# Side-chain substitutions in a minibinder against a LuxR-type HTH protein

The target is an HTH luxR-type domain-containing protein from Cytophagales.

Target sequence: MHTLNNLSPQEKKILQLISLGFKSKQIAEKLFISTHTVKNHKSNICIKLNFKTTAELNFYAFSNAALLQDLGGADTYLSG

Starting binder: DDDDDDVERFFQADGKEVAILEQQLENMEEQLKIAKASGNPEIARNFARIYRKFKRAFRRYLRRLASS

This is the structural model for those sequences.
Amino acid sequence: MHTLNNLSPQEKKILQLISLGFKSKQIAEKLFISTHTVKNHKSNICIKLNFKTTAELNFYAFSNAALLQDLGGADTYLSG
Amino acid sequence: DDDDDDVERFFQADGKEVAILEQQLENMEEQLKIAKASGNPEIARNFARIYRKFKRAFRRYLRRLASS
Repeated sequence: MHTLNNLSPQEKKILQLISLGFKSKQIAEKLFISTHTVKNHKSNICIKLNFKTTAELNFYAFSNAALLQDLGGADTYLSG
Repeated sequence: DDDDDDVERFFQADGKEVAILEQQLENMEEQLKIAKASGNPEIARNFARIYRKFKRAFRRYLRRLASS
């Protein structure tokens, strides 16, 4: 069972953007940070959620996008 | 370092349960419908591209299993 509460606010925001299909470069542009910083955040998210690869993280995020919109009440991109 | 390249590496690893992967792909299909309804074509386009790559990789994986 993965615990999303261990993620920092920035990590939650990045995970939400992953769930919408955005690549690291696109996430970097939207958050005004470097692509390198985004990739470091992805690695930290993998560690915290016990994923061995970013592919596992991506698959999880794509499969659970609706759940990820509700992360701590953060509403960053899927407003509607 | 394109995140999309990780899709093929995910399915190269053995030990994946087909039923779990199938359920996850069904969840992704549903999320694509939500993305299209969001009214943001960038979101819909990006998610559709990734969904297609995962679906293609999964089909290839199933063919390898069936041929074993």

All structures and outcomes here come from computation, and none has been measured in an experiment.

## The third helix, nearby loop and N-terminal region

The first candidate changes the binder's isoleucine 43 to glutamate, in the third helix, where it rests against the target's Leu20 and Phe22. It ranks about the same, so the starting sequence remains the working design. Glu43 keeps only the Phe22 contact, and binder Glu42 loses its salt bridge to target Lys30, which suggests some tolerance here.

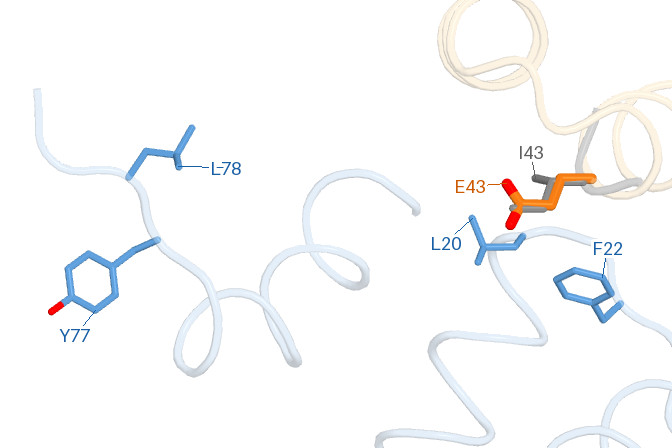
Isoleucine 43 (gray) to glutamate (orange), with target residues, including Leu20 and Phe22, in blue. Throughout, dashed lines are the polar contacts of just the one model drawn; the text goes by what most predictions agree on, which may be fewer bonds.

In the binder's N-terminal loop, aspartate 2 to glutamate lengthens a residue with no steady target contact. Predicted affinity is essentially unchanged. Glu2 forms a salt bridge with target Lys39 and a hydrogen bond with target Ser24, but binder Asp3 loses a bond to that serine, so the gains may be offset.

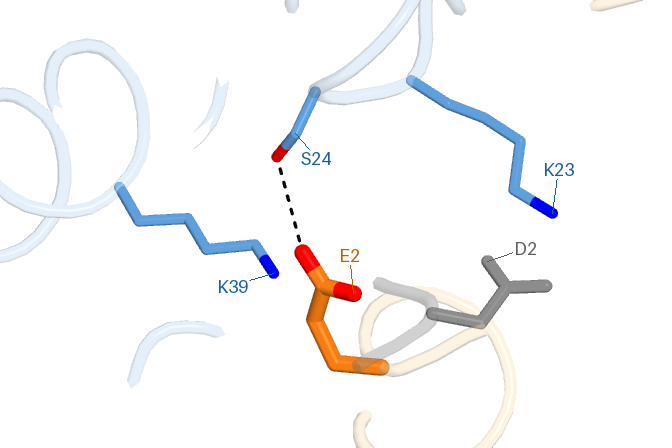
Aspartate 2 to glutamate, with target Lys23, Ser24 and Lys39.

Phenylalanine 10 to methionine replaces a ring in the binder's first helix that lies on target Ala55, Glu56 and Phe59. The candidate ranks level with the working design. Methionine reaches the same residues and seems an adequate hydrophobic stand-in, although binder Asp6 loses touch with target Thr54 and Ala55.

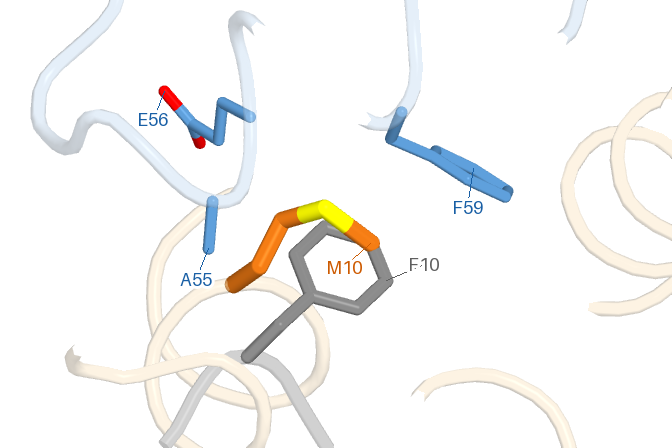
Phenylalanine 10 to methionine, with target Ala55, Glu56 and Phe59.

Next is asparagine 40 to glutamine, at a binder loop position without a steady partner on the target. Predicted affinity stays about where it was. Gln40 finds no partner either, and a new hydrogen bond from binder Asn27 to the backbone of target Ser63 brings no evident benefit.

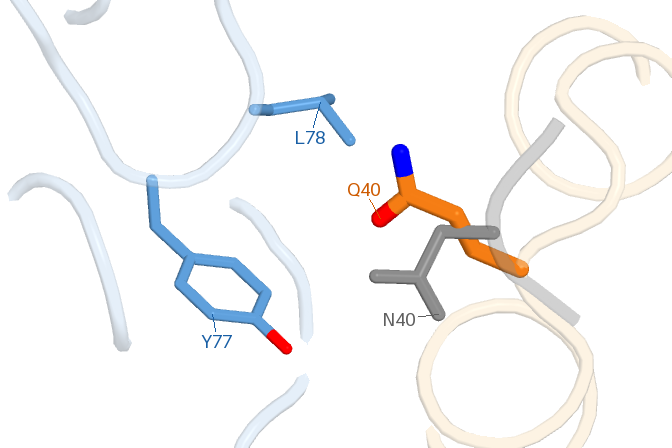
Asparagine 40 to glutamine, with target Tyr77 and Leu78.

## The surface around target Phe59 and Phe62

Phenylalanine 47 to aspartate alters a residue in the binder's third helix that contacts target Ser19, Leu20 and Phe62. This candidate is expected to be a weaker binder. It cannot be placed reliably on the target, so its contacts are unknown. A short, negative side chain probably pays to shed water here and gets little back.

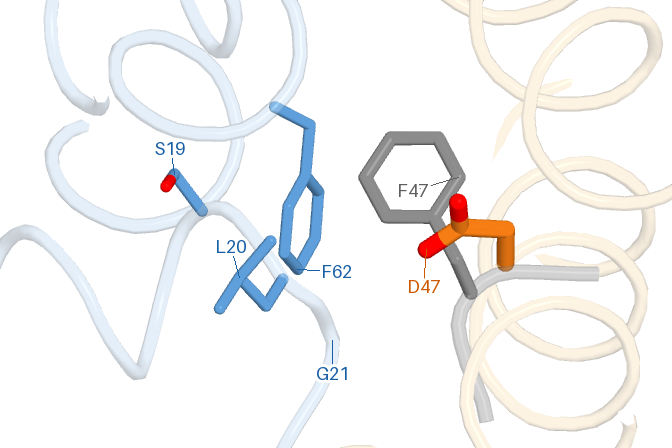
Phenylalanine 47 to aspartate, with target Ser19, Leu20, Gly21 and Phe62.

Phenylalanine 10 to lysine returns to the binder ring covering target Ala55, Glu56 and Phe59. Predicted affinity decreases, and the modelled binding arrangement is uncertain. Since methionine is tolerated, the likely problem is putting a charge on a largely nonpolar patch, even with Glu56 nearby.

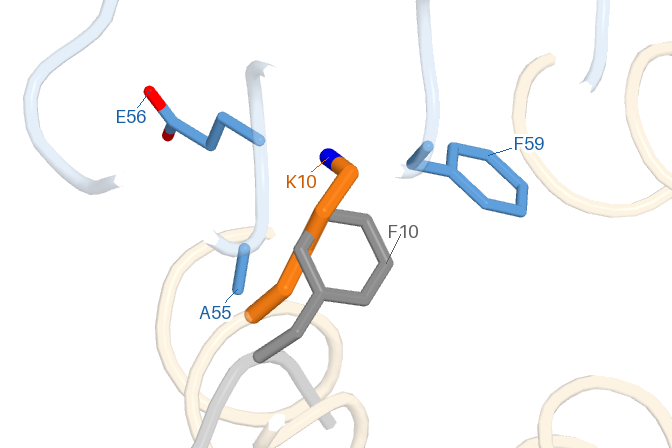
Phenylalanine 10 to lysine, with target Ala55, Glu56 and Phe59.

In the binder's second helix, glutamine 24 to glycine removes a side chain that leans on target Phe59 and Ser63. The candidate ranks better and becomes the working design. Gly24 only grazes those residues, while binder Asn27 gains a hydrogen bond to the Ser63 backbone. That bond also appeared with Gln40 without helping, so relief of crowding may be the better explanation.

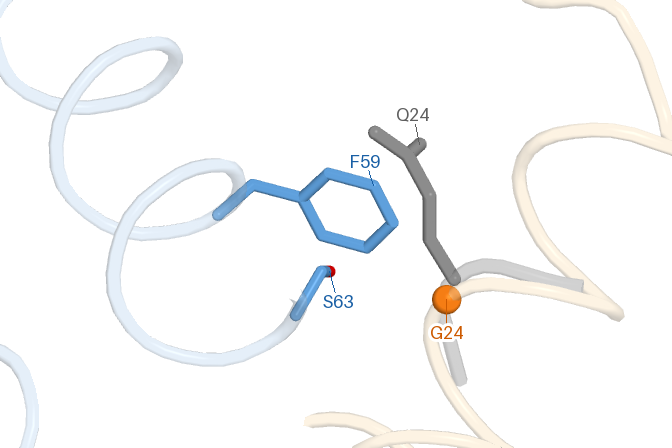
Glutamine 24 to glycine, with target Phe59 and Ser63.

## The N-terminal tip and the target's Ser19 to Lys23 stretch

Aspartate 2 to histidine replaces a binder residue that now forms a salt bridge with target Lys39. Predicted affinity hardly moves. His2 makes only glancing contact with the lysine, suggesting that this salt bridge contributes little.

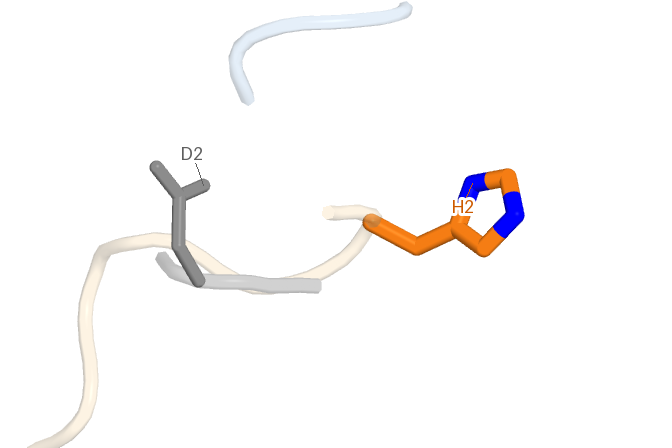
Aspartate 2 to histidine, with the old binder laid onto the new pose and no target residue close enough to draw.

Phenylalanine 47 to arginine changes a binder ring that, in the working design, sits against target Phe62. Predicted affinity increases sharply, and the substitution is carried forward. Arg47 hydrogen bonds to the backbone of target Ser19. Alongside it, binder Asn46 and Arg49 gain hydrogen bonds to the backbones of target Leu20 and Gly21, respectively.

A target helix gives way to a loop here, and such helix ends often expose carbonyl oxygens. Arginine has the reach and the hydrogen-bond donors to meet them, whereas aspartate has neither, which could explain why the two charged residues fare so differently.

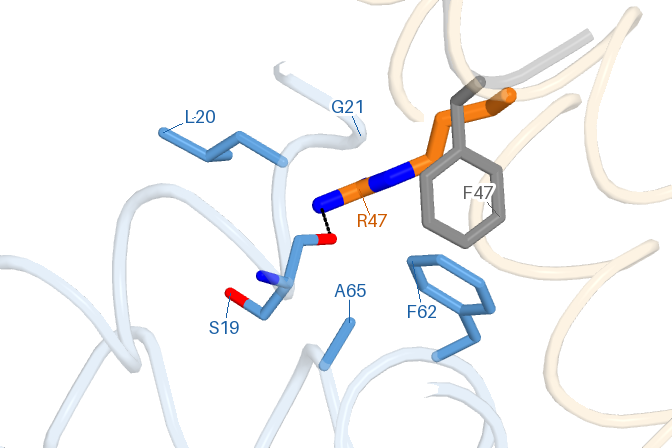
Phenylalanine 47 to arginine, with target Ser19, Leu20, Gly21 and Phe62.

Arginine 49 to valine, in the same binder helix, replaces a residue that bonds to the backbone of target Gly21 but lies near the like charge of target Lys23. It ranks worse. Val49 has no steady target contact, and binder Lys53 now sits near Lys23. The design apparently gives up a useful hydrogen bond without escaping repulsion.

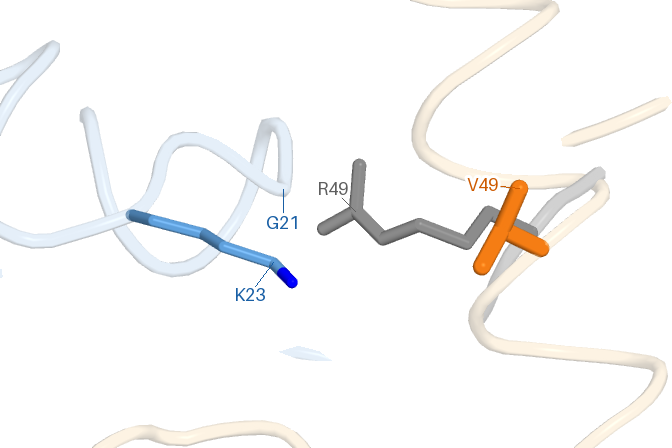
Arginine 49 to valine, with target Gly21 and Lys23.

Isoleucine 43 to methionine revisits the binder's contact with target Leu20 and Phe22. The result is expected to be a far weaker binder. Met43 touches only Leu20, and binder Asn46 loses its hydrogen bond to that residue's backbone. Methionine may unsettle the neighbouring bonds, although length alone is a doubtful explanation because glutamate was tolerated in the starting design.

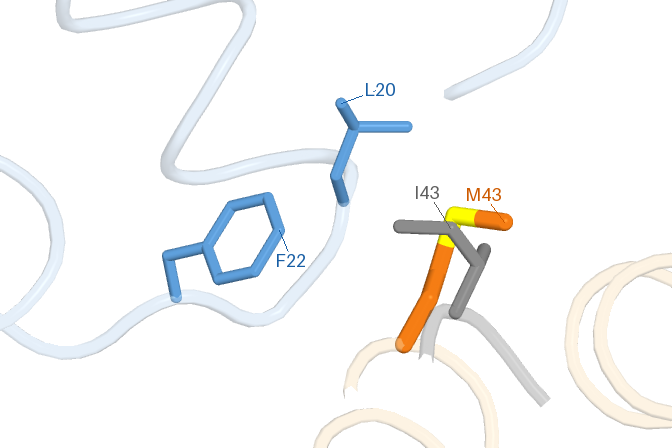
Isoleucine 43 to methionine, with target Leu20 and Phe22.

## The aromatic patch and its flanks

Further along the binder's third helix, phenylalanine 54 to tryptophan enlarges a ring that meets target Phe59 and Phe62. This candidate is expected to be a stronger binder and becomes the working design. Trp54 has the same partners and probably covers them more fully. Elsewhere, binder Lys16 gains a salt bridge with target Glu56 and binder Asp3 meets target Lys23, while binder Gln31 loses contact with target Ala66.

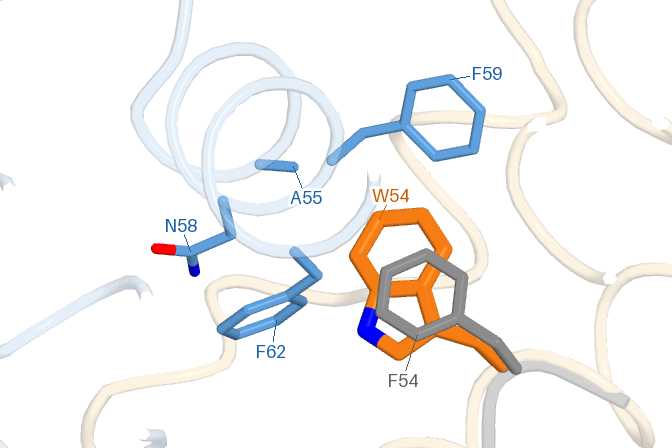
Phenylalanine 54 to tryptophan, with target Ala55, Asn58, Phe59 and Phe62.

Isoleucine 20 to glutamate changes a residue in the binder's second helix that just brushes target Phe59. The ranking is about the same. Glu20 is equally peripheral, so its charge can presumably stay in water.

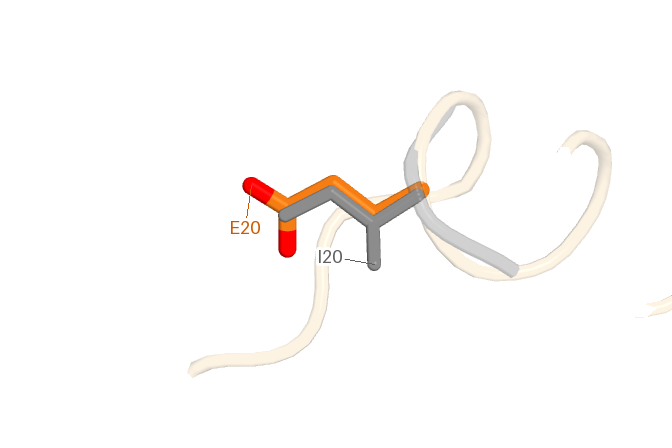
Isoleucine 20 to glutamate, with no target residue near enough to draw.

Isoleucine 43 to valine shortens the binder side chain lying against target Leu20 and Phe22. Predicted affinity holds steady. Val43 keeps Leu20, and binder Asn46 picks up contact with Phe22. Valine and methionine both let go of Phe22, so that loss alone cannot explain methionine's result. The difference may be that valine preserves the Asn46 hydrogen bond.

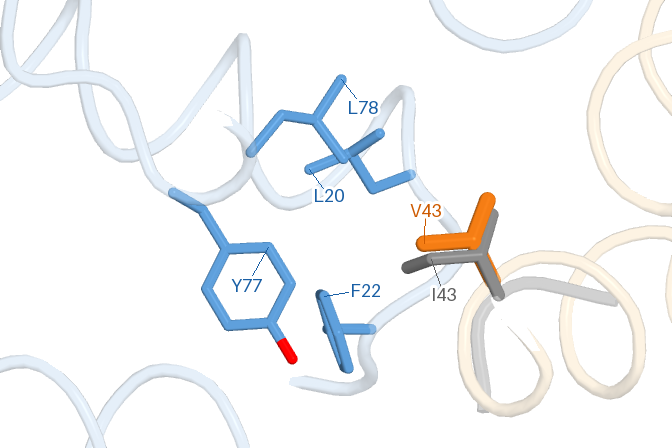
Isoleucine 43 to valine, with target Leu20, Phe22, Tyr77 and Leu78.

Arginine 47 to threonine replaces the binder residue bonded to the backbone of target Ser19. Predicted affinity decreases. Thr47 makes no lasting target contact, and although it can donate a hydrogen bond, it is probably too short to reach.

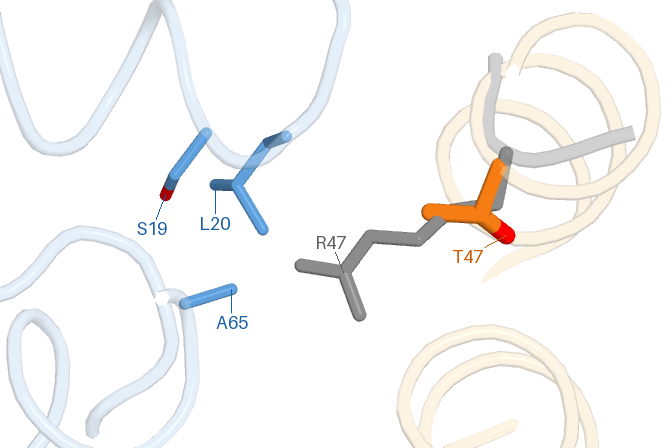
Arginine 47 to threonine, with target Ser19, Leu20 and Ala65.

Tryptophan 54 to methionine puts a flexible chain where the binder's ring meets target Phe59 and Phe62. The candidate ranks worse. Met54 still touches both, but binder Lys16 loses its salt bridge to target Glu56, and new hydrogen bonds from binder Asp4 to target Ser24 do not compensate. A broad aromatic face seems to suit this patch better.

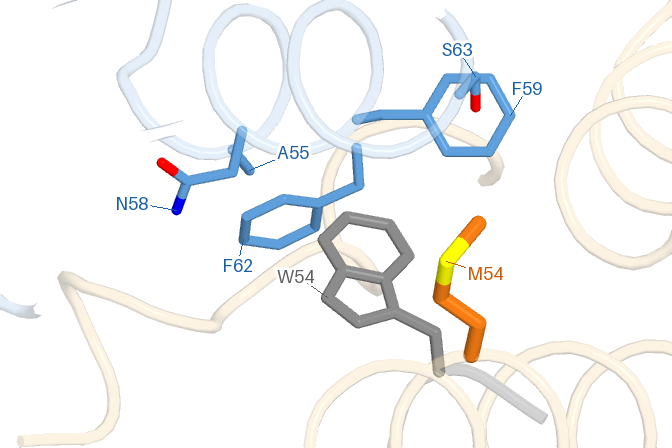
Tryptophan 54 to methionine, with target Asn58, Phe59, Phe62 and Ser63.

Isoleucine 20 to methionine again changes the binder residue that skims target Phe59. There is no appreciable change in predicted affinity. Met20 settles against the ring and binder Asp6 regains target Thr54 and Ala55, while binder Asp3 loses target Lys23. These contacts do not explain the lack of benefit.

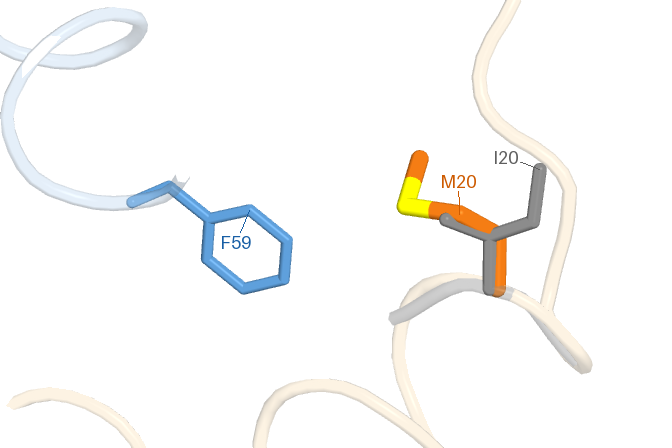
Isoleucine 20 to methionine, with target Phe59.

## The interface as a whole

The best design combines glutamine 24 to glycine, phenylalanine 47 to arginine and phenylalanine 54 to tryptophan, and it ranks far better than the start.

Final binder: DDDDDDVERFFQADGKEVAILEQGLENMEEQLKIAKASGNPEIARNRARIYRKWKRAFRRYLRRLASS

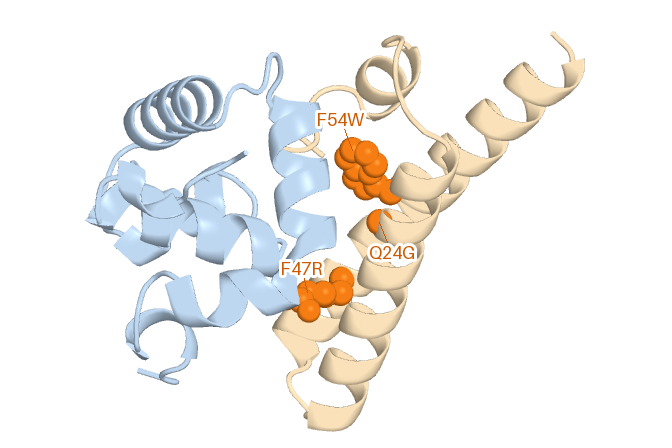
The final complex, with the target pale blue, the binder pale orange and side chains that differ from the start as orange spheres.

The predictions favor a binder that pairs hydrogen bonds to the target's Ser19 to Gly21 backbone with hydrophobic cover over its Phe59 and Phe62. Binder Asn46, Arg47 and Arg49 supply the bonds, with long donors preferred at 47 and 49. The cover is best served by a large aromatic at binder position 54, a nonpolar residue at 10 and glycine rather than glutamine at 24. Binder Leu21, Met28 and Ile50 also line this patch, but were not varied.

At binder position 43, the predictions favor isoleucine or valine over methionine. They also argue against aspartate or threonine at 47, valine at 49, lysine at 10 and methionine at 54. Binder positions 2, 20 and 40 are indifferent to the substitutions tried, even when new contacts appear.